A phenylalanine on one helix of the target, a MarR family transcriptional regulator from Phyllobacteriaceae, offered its ring to a cluster of binder side chains. Around it lay a largely nonpolar surface edged with charged residues.

Target sequence: MSEASVRSSFMPQLGVVTRKMRTLYDARLKAQDLTLSRSRLLFYLSGREGTTQKELAKLMEVEQPSMVTLIDAMEKNGFIRRVALSSDRRSKGIFLTDRAREQTAKLMRLTDDFNELVLAGIGDDELSVVCRVLQRMSDNISQAD

Starting minibinder, 63 residues: MSRRERRIRRAKRRFKRESRQFDRLYQEYRRRGGRPSRFARVELFFQLMTFLEAYDEYIEALQ

The predicted pose of the binder on its target:
Amino acid sequence: MSEASVRSSFMPQLGVVTRKMRTLYDARLKAQDLTLSRSRLLFYLSGREGTTQKELAKLMEVEQPSMVTLIDAMEKNGFIRRVALSSDRRSKGIFLTDRAREQTAKLMRLTDDFNELVLAGIGDDELSVVCRVLQRMSDNISQAD
Amino acid sequence: MSRRERRIRRAKRRFKRESRQFDRLYQEYRRRGGRPSRFARVELFFQLMTFLEAYDEYIEALQ
Repeated sequence: MSEASVRSSFMPQLGVVTRKMRTLYDARLKAQDLTLSRSRLLFYLSGREGTTQKELAKLMEVEQPSMVTLIDAMEKNGFIRRVALSSDRRSKGIFLTDRAREQTAKLMRLTDDFNELVLAGIGDDELSVVCRVLQRMSDNISQAD
Repeated sequence: MSRRERRIRRAKRRFKRESRQFDRLYQEYRRRGGRPSRFARVELFFQLMTFLEAYDEYIEALQ
């Protein structure tokens, strides 16, 4: 591939890889009965158990009615439980159940396996070059801003 | 405002929200010198996929 051909093909190839990753990742989530919305909540709670519903809505930038609906569904399905906080009995902290921890672990493994699959056969030296190129592109964009 | 215009506006709001959420996680990753824990790495990748889904929905709504 000539130098001019590489420059003209790079940006389209970046787009194709990105689209392929999203499509396959979504399919793998569905195959394990995982959804993006449920999984997002699990991630936010996995280091913040005891967070209130109000605090979660703020962190996730979700309106309170939508958060109420999501929290109610998650509790009904056995992923979370609400516990009155000792500091404020009118507020309930949200905690993960064992079922939720198992789902989070599954999501972690699925994502690690997916990244390993996508990067298979690519050496660390090659990845290092790509990271430097991406950083240079990022800097160029920032300097033009 | 038409049904199409409402769909486009809704998709655009979601896209902007997910983009801000990705930026937040990425800025935290950068503050840690680019060496995240396994959990943080997975969370950042997951948010990337969420952001890309929101982008596709917005582009689809424009068509």

All structures and binding effects described here were computed, and none was measured. The binder's second helix lay across that ring, target Phe43, and the patch around target Tyr25, while its first helix reached toward target Arg40 and the loop carrying Glu61. Each design introduced substitutions into the template, the best binder up to that point.

## Design 1: positions 42 and 46

Changing valine 42 to asparagine and phenylalanine 46 to methionine left predicted affinity about the same. Binder Phe46 had filled a site lined by target Tyr25, Leu36, Ser39, Arg40, Phe43 and Leu107, of which methionine kept Ser39, Phe43 and Leu107. Binder Asn42 preserved the valine's packing and added a hydrogen bond to target Asp112, perhaps compensating. Neither substitution was kept.

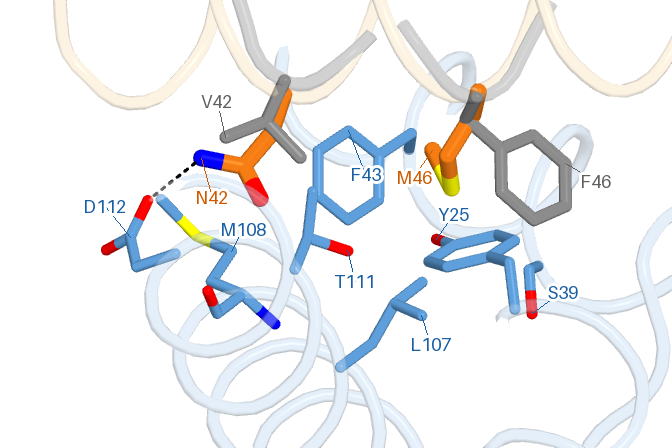
Phenylalanine 46 to methionine and valine 42 to asparagine, old side chains gray and new orange, with target residues including Phe43 and Asp112 in blue. Dashes in these pictures mark polar contacts in a single prediction; a bond that most other predictions lack is treated as absent in the text.

## Design 2: positions 18 and 46

Glutamate 18 to lysine with phenylalanine 46 to tryptophan was predicted to impair binding severely. The lysine replaced a salt bridge to target Arg40 with a close approach of like charges. The tryptophan lost target Leu36 and Arg40, suggesting that the larger ring fitted poorly.

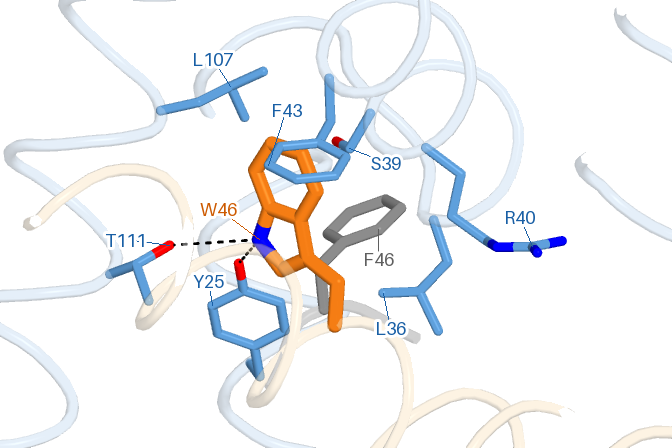
Phenylalanine 46 to tryptophan, with target Tyr25, Leu36, Arg40 and Phe43.

## Design 3: positions 18, 46, 50 and 53

A design combining glutamate 18 to leucine, phenylalanine 46 to histidine, threonine 50 to serine and glutamate 53 to tryptophan ranked worse. Leucine touched target Arg40 but could not pair with its charge. Histidine hydrogen-bonded to target Tyr25 yet lost Arg40 and Leu107, and may have been too polar for the site. The serine stayed marginal, and the tryptophan lay against target Asp26 and Leu36.

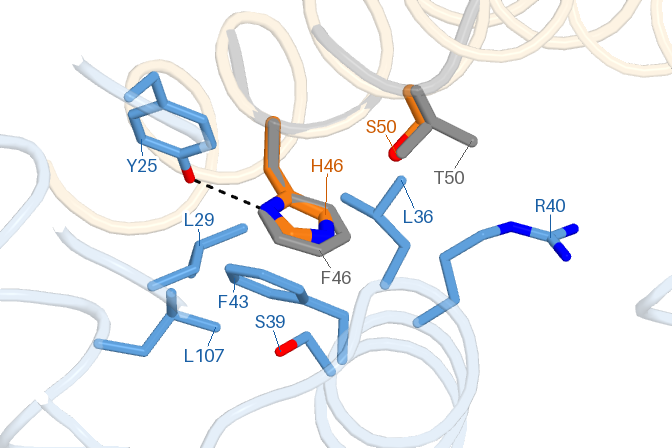
Phenylalanine 46 to histidine and threonine 50 to serine, with target Tyr25, Leu36 and Arg40.

## Design 4: positions 16 and 21

Lysine 16 to glutamate and glutamine 21 to arginine made no appreciable difference to the ranking, so the template stood. Position 16 lay outside the interface. Like the glutamine, the arginine hydrogen-bonded to target Tyr44 and the Leu59 backbone. It also reached the target's Met60 backbone, a gain possibly offset by repulsion from Arg40.

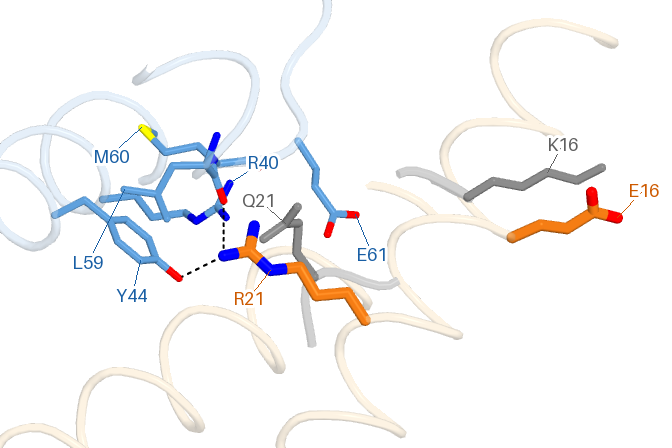
Glutamine 21 to arginine and lysine 16 to glutamate, with target Arg40, Tyr44, Leu59 and Met60.

## Design 5: positions 18, 39, 50 and 53

Predicted affinity decreased with glutamate 18 to glycine, phenylalanine 39 to tyrosine, threonine 50 to serine and glutamate 53 to lysine. Glycine, a poor helix former, gave up the salt bridge to target Arg40. Tyrosine stayed on target Phe43 but traded Ser46 and Met108 for a hydrogen bond to Arg48. Either change could have outweighed the serine's new packing against target Arg40 and the lysine's against Arg22.

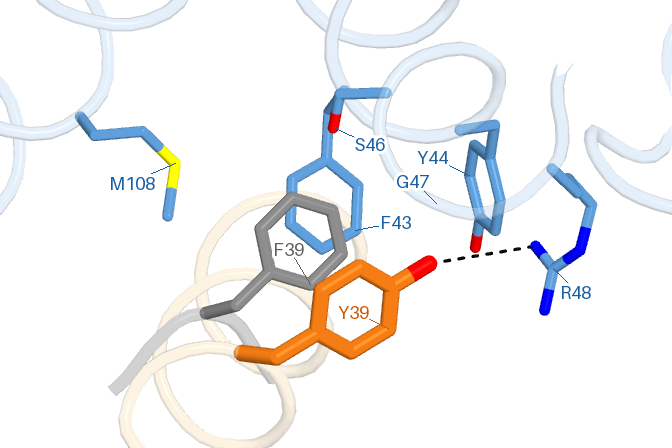
Phenylalanine 39 to tyrosine, with target Phe43, Ser46, Arg48 and Met108.

## Design 6: positions 41 and 56

With arginine 41 to lysine and aspartate 56 to glutamate, the design ranked level with the template and was not adopted. Glutamate maintained the salt bridge to target Arg22. Lysine lost the one to target Asp112, which therefore seemed dispensable, perhaps because binder Arg38 also paired there.

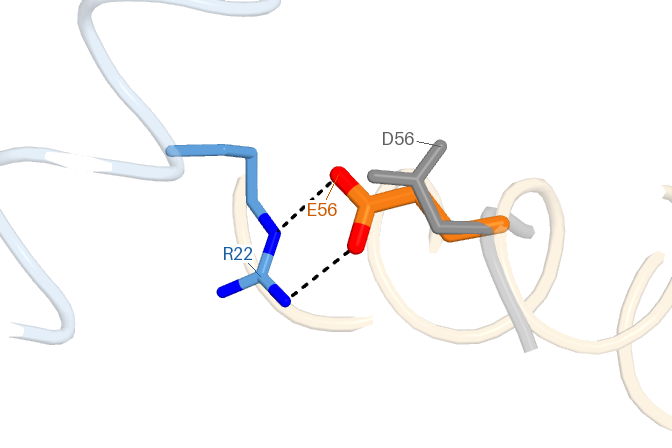
Aspartate 56 to glutamate, with target Arg22.

## Design 7: positions 38 and 52

Arginine 38 to phenylalanine plus leucine 52 to histidine was expected to give a weaker binder. The phenylalanine rested on target Met108 and Asp112, putting a nonpolar ring where a salt bridge had been. Histidine kept the leucine's contact with target Thr18 but not with Arg22. Elsewhere, salt bridges to target Arg40 and Glu61 also disappeared.

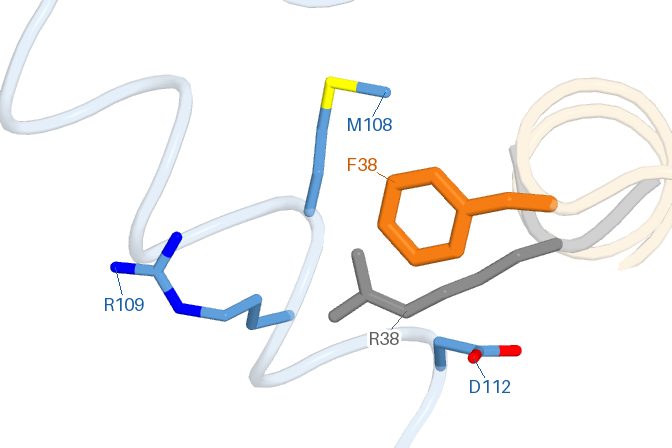
Arginine 38 to phenylalanine, with target Met108, Arg109 and Asp112.

## Design 8: positions 20, 46, 47 and 52

Together, arginine 20 to phenylalanine, phenylalanine 46 to glycine, glutamine 47 to leucine and leucine 52 to glutamate sharply decreased predicted affinity. The binder could not be placed reliably, so its new contacts were unknown. Emptying the site beside target Phe43 was a plausible cause, although the partner of target Glu61 and the leucine on Thr18 and Arg22 had also been replaced.

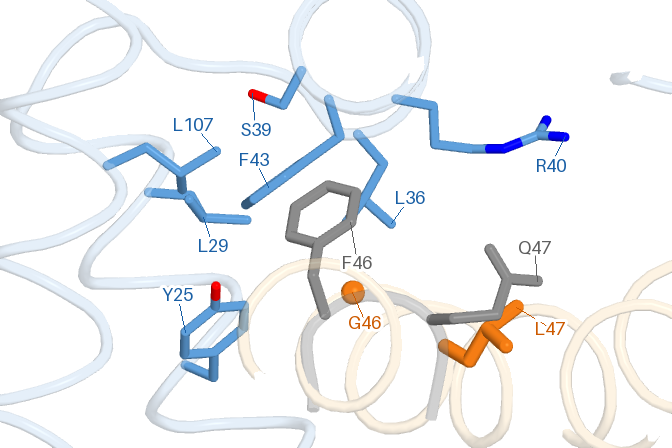
Phenylalanine 46 to glycine and glutamine 47 to leucine, laid onto the template's pose, with target Leu36, Arg40 and Phe43.

## Design 9: positions 43 and 53

Glutamate 43 to arginine and glutamate 53 to threonine were predicted to have little effect on binding and were not retained. The new side chains still met target Phe43 and Leu36, respectively. Neither glutamate had formed a salt bridge, which may explain why their charges could go.

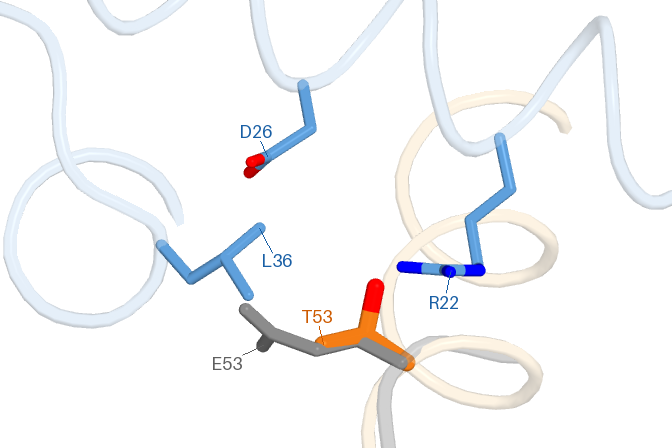
Glutamate 53 to threonine, with target Arg22, Asp26 and Leu36.

## Design 10: positions 43 and 45

The pairing of glutamate 43 to aspartate with phenylalanine 45 to alanine ranked far worse, and yielded no trustworthy model of the complex. In the template, binder Phe45 had covered target Tyr25, Thr111, Phe114 and Asn115. A methyl group could hardly span that surface, making alanine the likelier cause, though the shorter acid beside target Phe43 may have contributed.

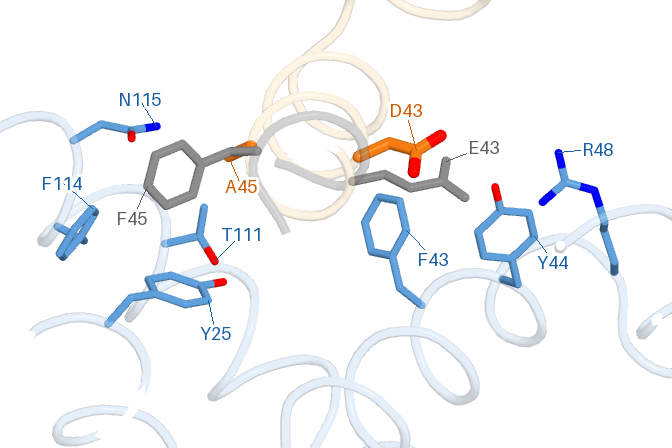
Phenylalanine 45 to alanine and glutamate 43 to aspartate, with target Tyr25, Phe43, Thr111 and Phe114.

## Design 11: positions 18 and 46

Glutamate 18 to aspartate with phenylalanine 46 to tyrosine was predicted to impair binding. The shorter acid no longer reached target Arg40. Tyrosine, like histidine earlier, hydrogen-bonded to target Tyr25 while losing Arg40 and Leu107, hinting that a polar group shifted the ring.

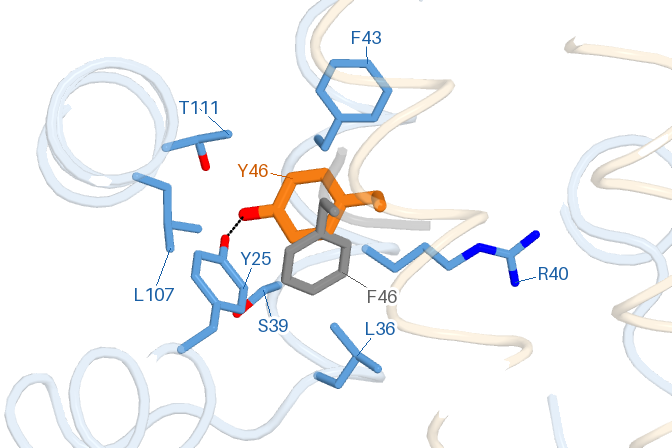
Phenylalanine 46 to tyrosine, with target Tyr25, Arg40, Phe43 and Leu107.

## Design 12: positions 41, 49, 52 and 53

A much weaker binder was expected from arginine 41 to histidine, methionine 49 to tyrosine, leucine 52 to asparagine and glutamate 53 to isoleucine. The methionine had lain on target Met21, Arg22 and Tyr25. Tyrosine exchanged Arg22 for target Phe114 and apparently crowded binder Phe45, which lost target Tyr25 and Phe114. The histidine abandoned target Asp112 and the asparagine only grazed Thr18 and Arg22, while isoleucine kept Leu36.

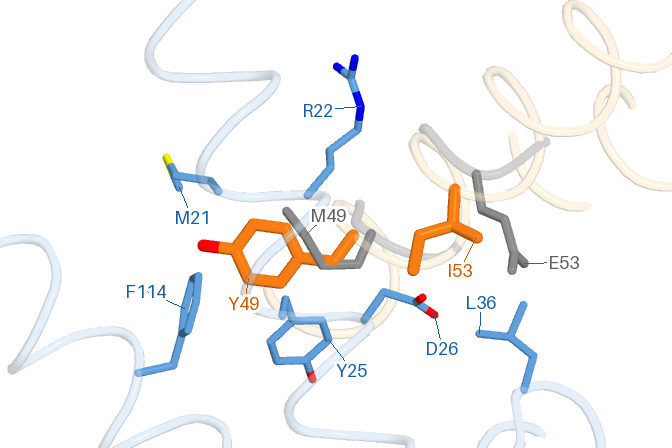
Methionine 49 to tyrosine and glutamate 53 to isoleucine, with target Met21, Tyr25, Leu36 and Phe114.

## Design 13: positions 46 and 56

Predicted affinity decreased steeply with phenylalanine 46 to aspartate and aspartate 56 to glutamine. The binding geometry was too uncertain to interpret. A carboxylate would probably be costly to bury beside target Phe43 and Leu107, and glutamine could not preserve the salt bridge to target Arg22.

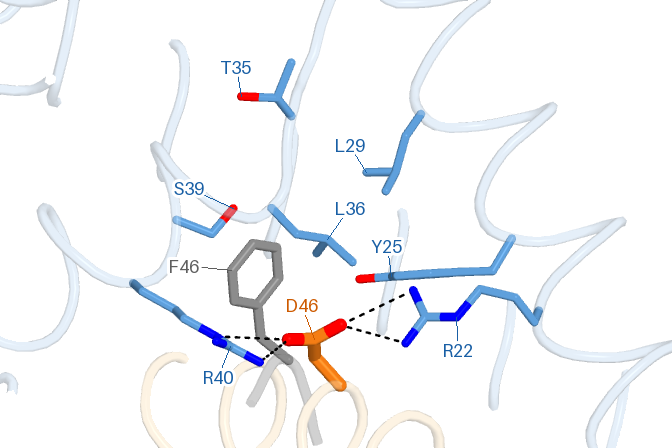
Phenylalanine 46 to aspartate, with target Tyr25, Leu36, Ser39 and Arg40.

## Design 14: positions 18, 21, 57 and 59

Glutamate 18 to threonine, glutamine 21 to methionine, glutamate 57 to aspartate and isoleucine 59 to leucine were together predicted to improve binding, and all entered the template. The methionine gave up the glutamine's hydrogen bonds and nestled against target Met60 and Glu61. Binder Arg17 gained a salt bridge to target Glu63, and binder Glu43 a hydrogen bond to target Tyr44.

Positions 57 and 59 made no lasting contact, so a better fit near the target loop seemed the likeliest explanation, though no substitution was isolated. The threonine lost the salt bridge to target Arg40, showing that this pair was not essential in the models.

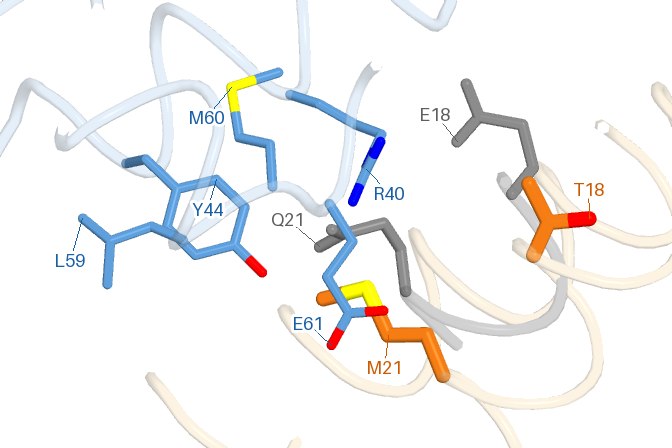
Glutamine 21 to methionine and glutamate 18 to threonine, with target Arg40, Tyr44, Met60 and Glu61.

## Design 15: positions 13, 39, 52 and 56

The combination of arginine 13 to valine, phenylalanine 39 to glutamine, leucine 52 to glutamate and aspartate 56 to histidine ranked worse than the new template. Valine and histidine removed salt bridges to target Glu63 and Arg22, and glutamine kept target Phe43 but lost Tyr44. The glutamate formed its own bridge to target Arg22, apparently too little to compensate.

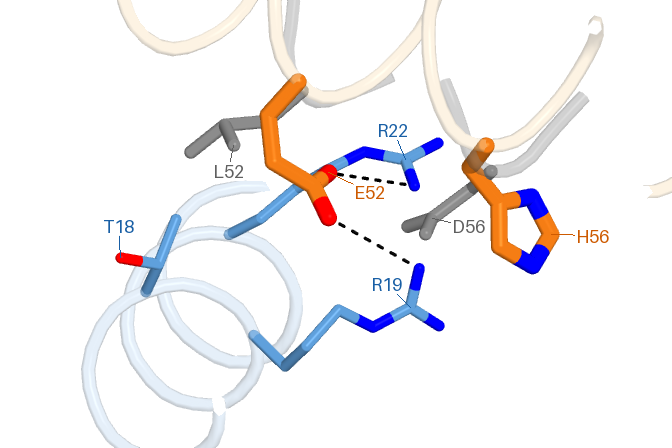
Leucine 52 to glutamate and aspartate 56 to histidine, with target Thr18, Arg19 and Arg22.

## Design 16: positions 42 and 55

Valine 42 to leucine with tyrosine 55 to arginine increased predicted affinity, and both were carried forward. In the template, the valine had touched target Phe43 and Met108, whereas the longer leucine also reached Thr111. The arginine merely brushed target Thr18, so fuller packing at position 42 was the more plausible source of the gain, even though binder Phe46 lost target Tyr25 and Ser39.

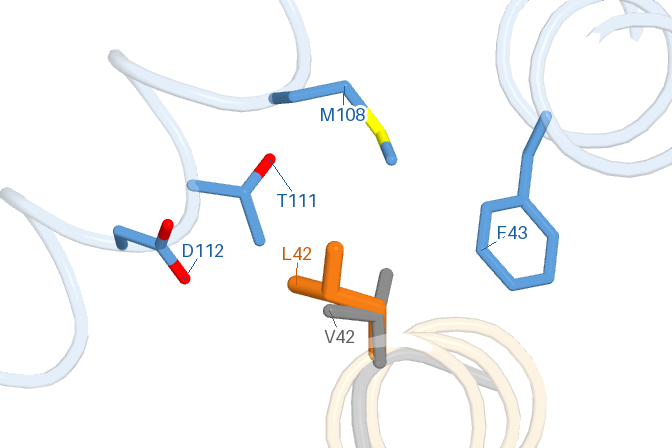
Valine 42 to leucine, with target Phe43, Met108 and Thr111.

## Design 17: positions 32 and 48

After arginine 32 to leucine and leucine 48 to phenylalanine, predicted binding was essentially unchanged, and the template stayed. Neither original residue had engaged the target steadily, and the new ring only skimmed target Thr18 and Met21.

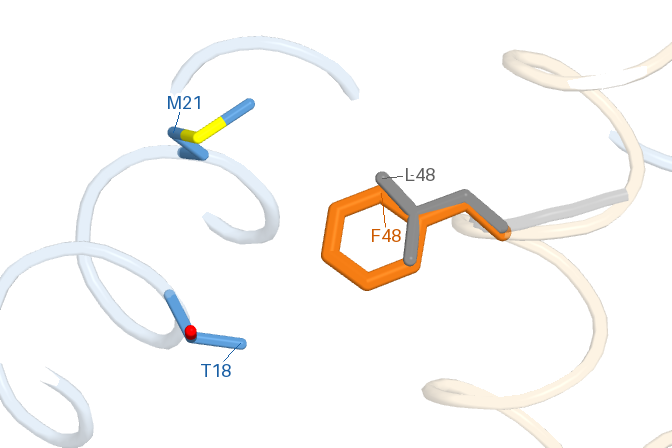
Leucine 48 to phenylalanine, with target Thr18 and Met21.

## Design 18: positions 21, 36, 48 and 53

Methionine 21 to arginine, proline 36 to alanine, leucine 48 to phenylalanine and glutamate 53 to glutamine gave a similar ranking and were not kept. The arginine paired with target Glu61 and hydrogen-bonded to Tyr44 and the Leu59 backbone, but lost Met60 and approached the positive Arg40, effects that may have cancelled. Glutamine retained target Leu36 without Arg22, and the other substitutions made little or no contact.

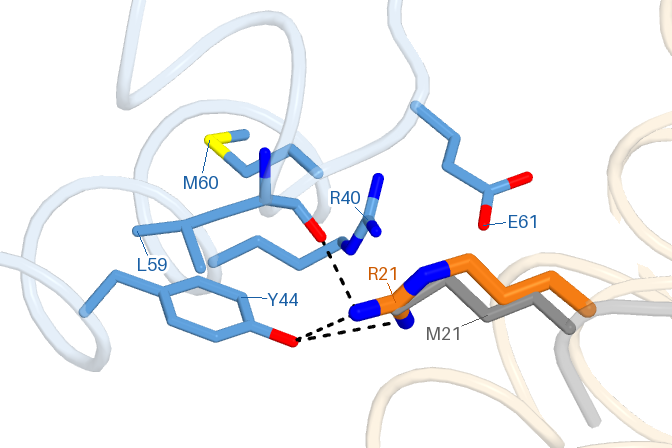
Methionine 21 to arginine, with target Arg40, Tyr44, Leu59 and Glu61.

## What the predictions favored

Design 16 ranked best overall, with a confidently modelled interface. It differed from the starting binder by Thr18, Met21, Leu42, Arg55, Asp57 and Leu59.

Final sequence: MSRRERRIRRAKRRFKRTSRMFDRLYQEYRRRGGRPSRFARLELFFQLMTFLEARDDYLEALQ

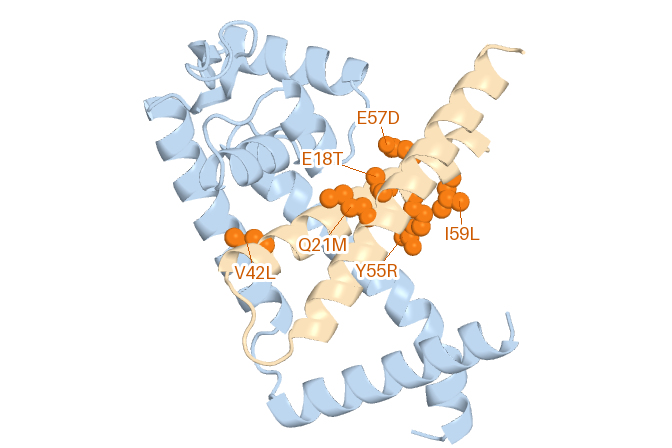
The final complex, target pale blue and binder pale orange, with side chains that differ from the start as orange spheres.

The predictions favored a nonpolar face on the binder's second helix: Phe39, Leu42 and Phe46 around target Phe43, Phe45 and a flexible Met49 against target Tyr25, and Leu52 on target Thr18 and Arg22. Complementary charges bordered it, with binder Arg38 facing target Asp112, binder Asp56 facing target Arg22 and binder Arg17 facing target Glu63. Methionine or arginine at binder position 21 suited the target loop, and positions 41, 43, 48 and 53 allowed some variety.

The models disfavored shrinking binder Phe45, placing tyrosine at 49, making 39 or 52 more polar, and putting glycine, aspartate, histidine, tyrosine or tryptophan at 46, where methionine was the only replacement tolerated. Each of these came with other substitutions, so their individual costs remained inferences.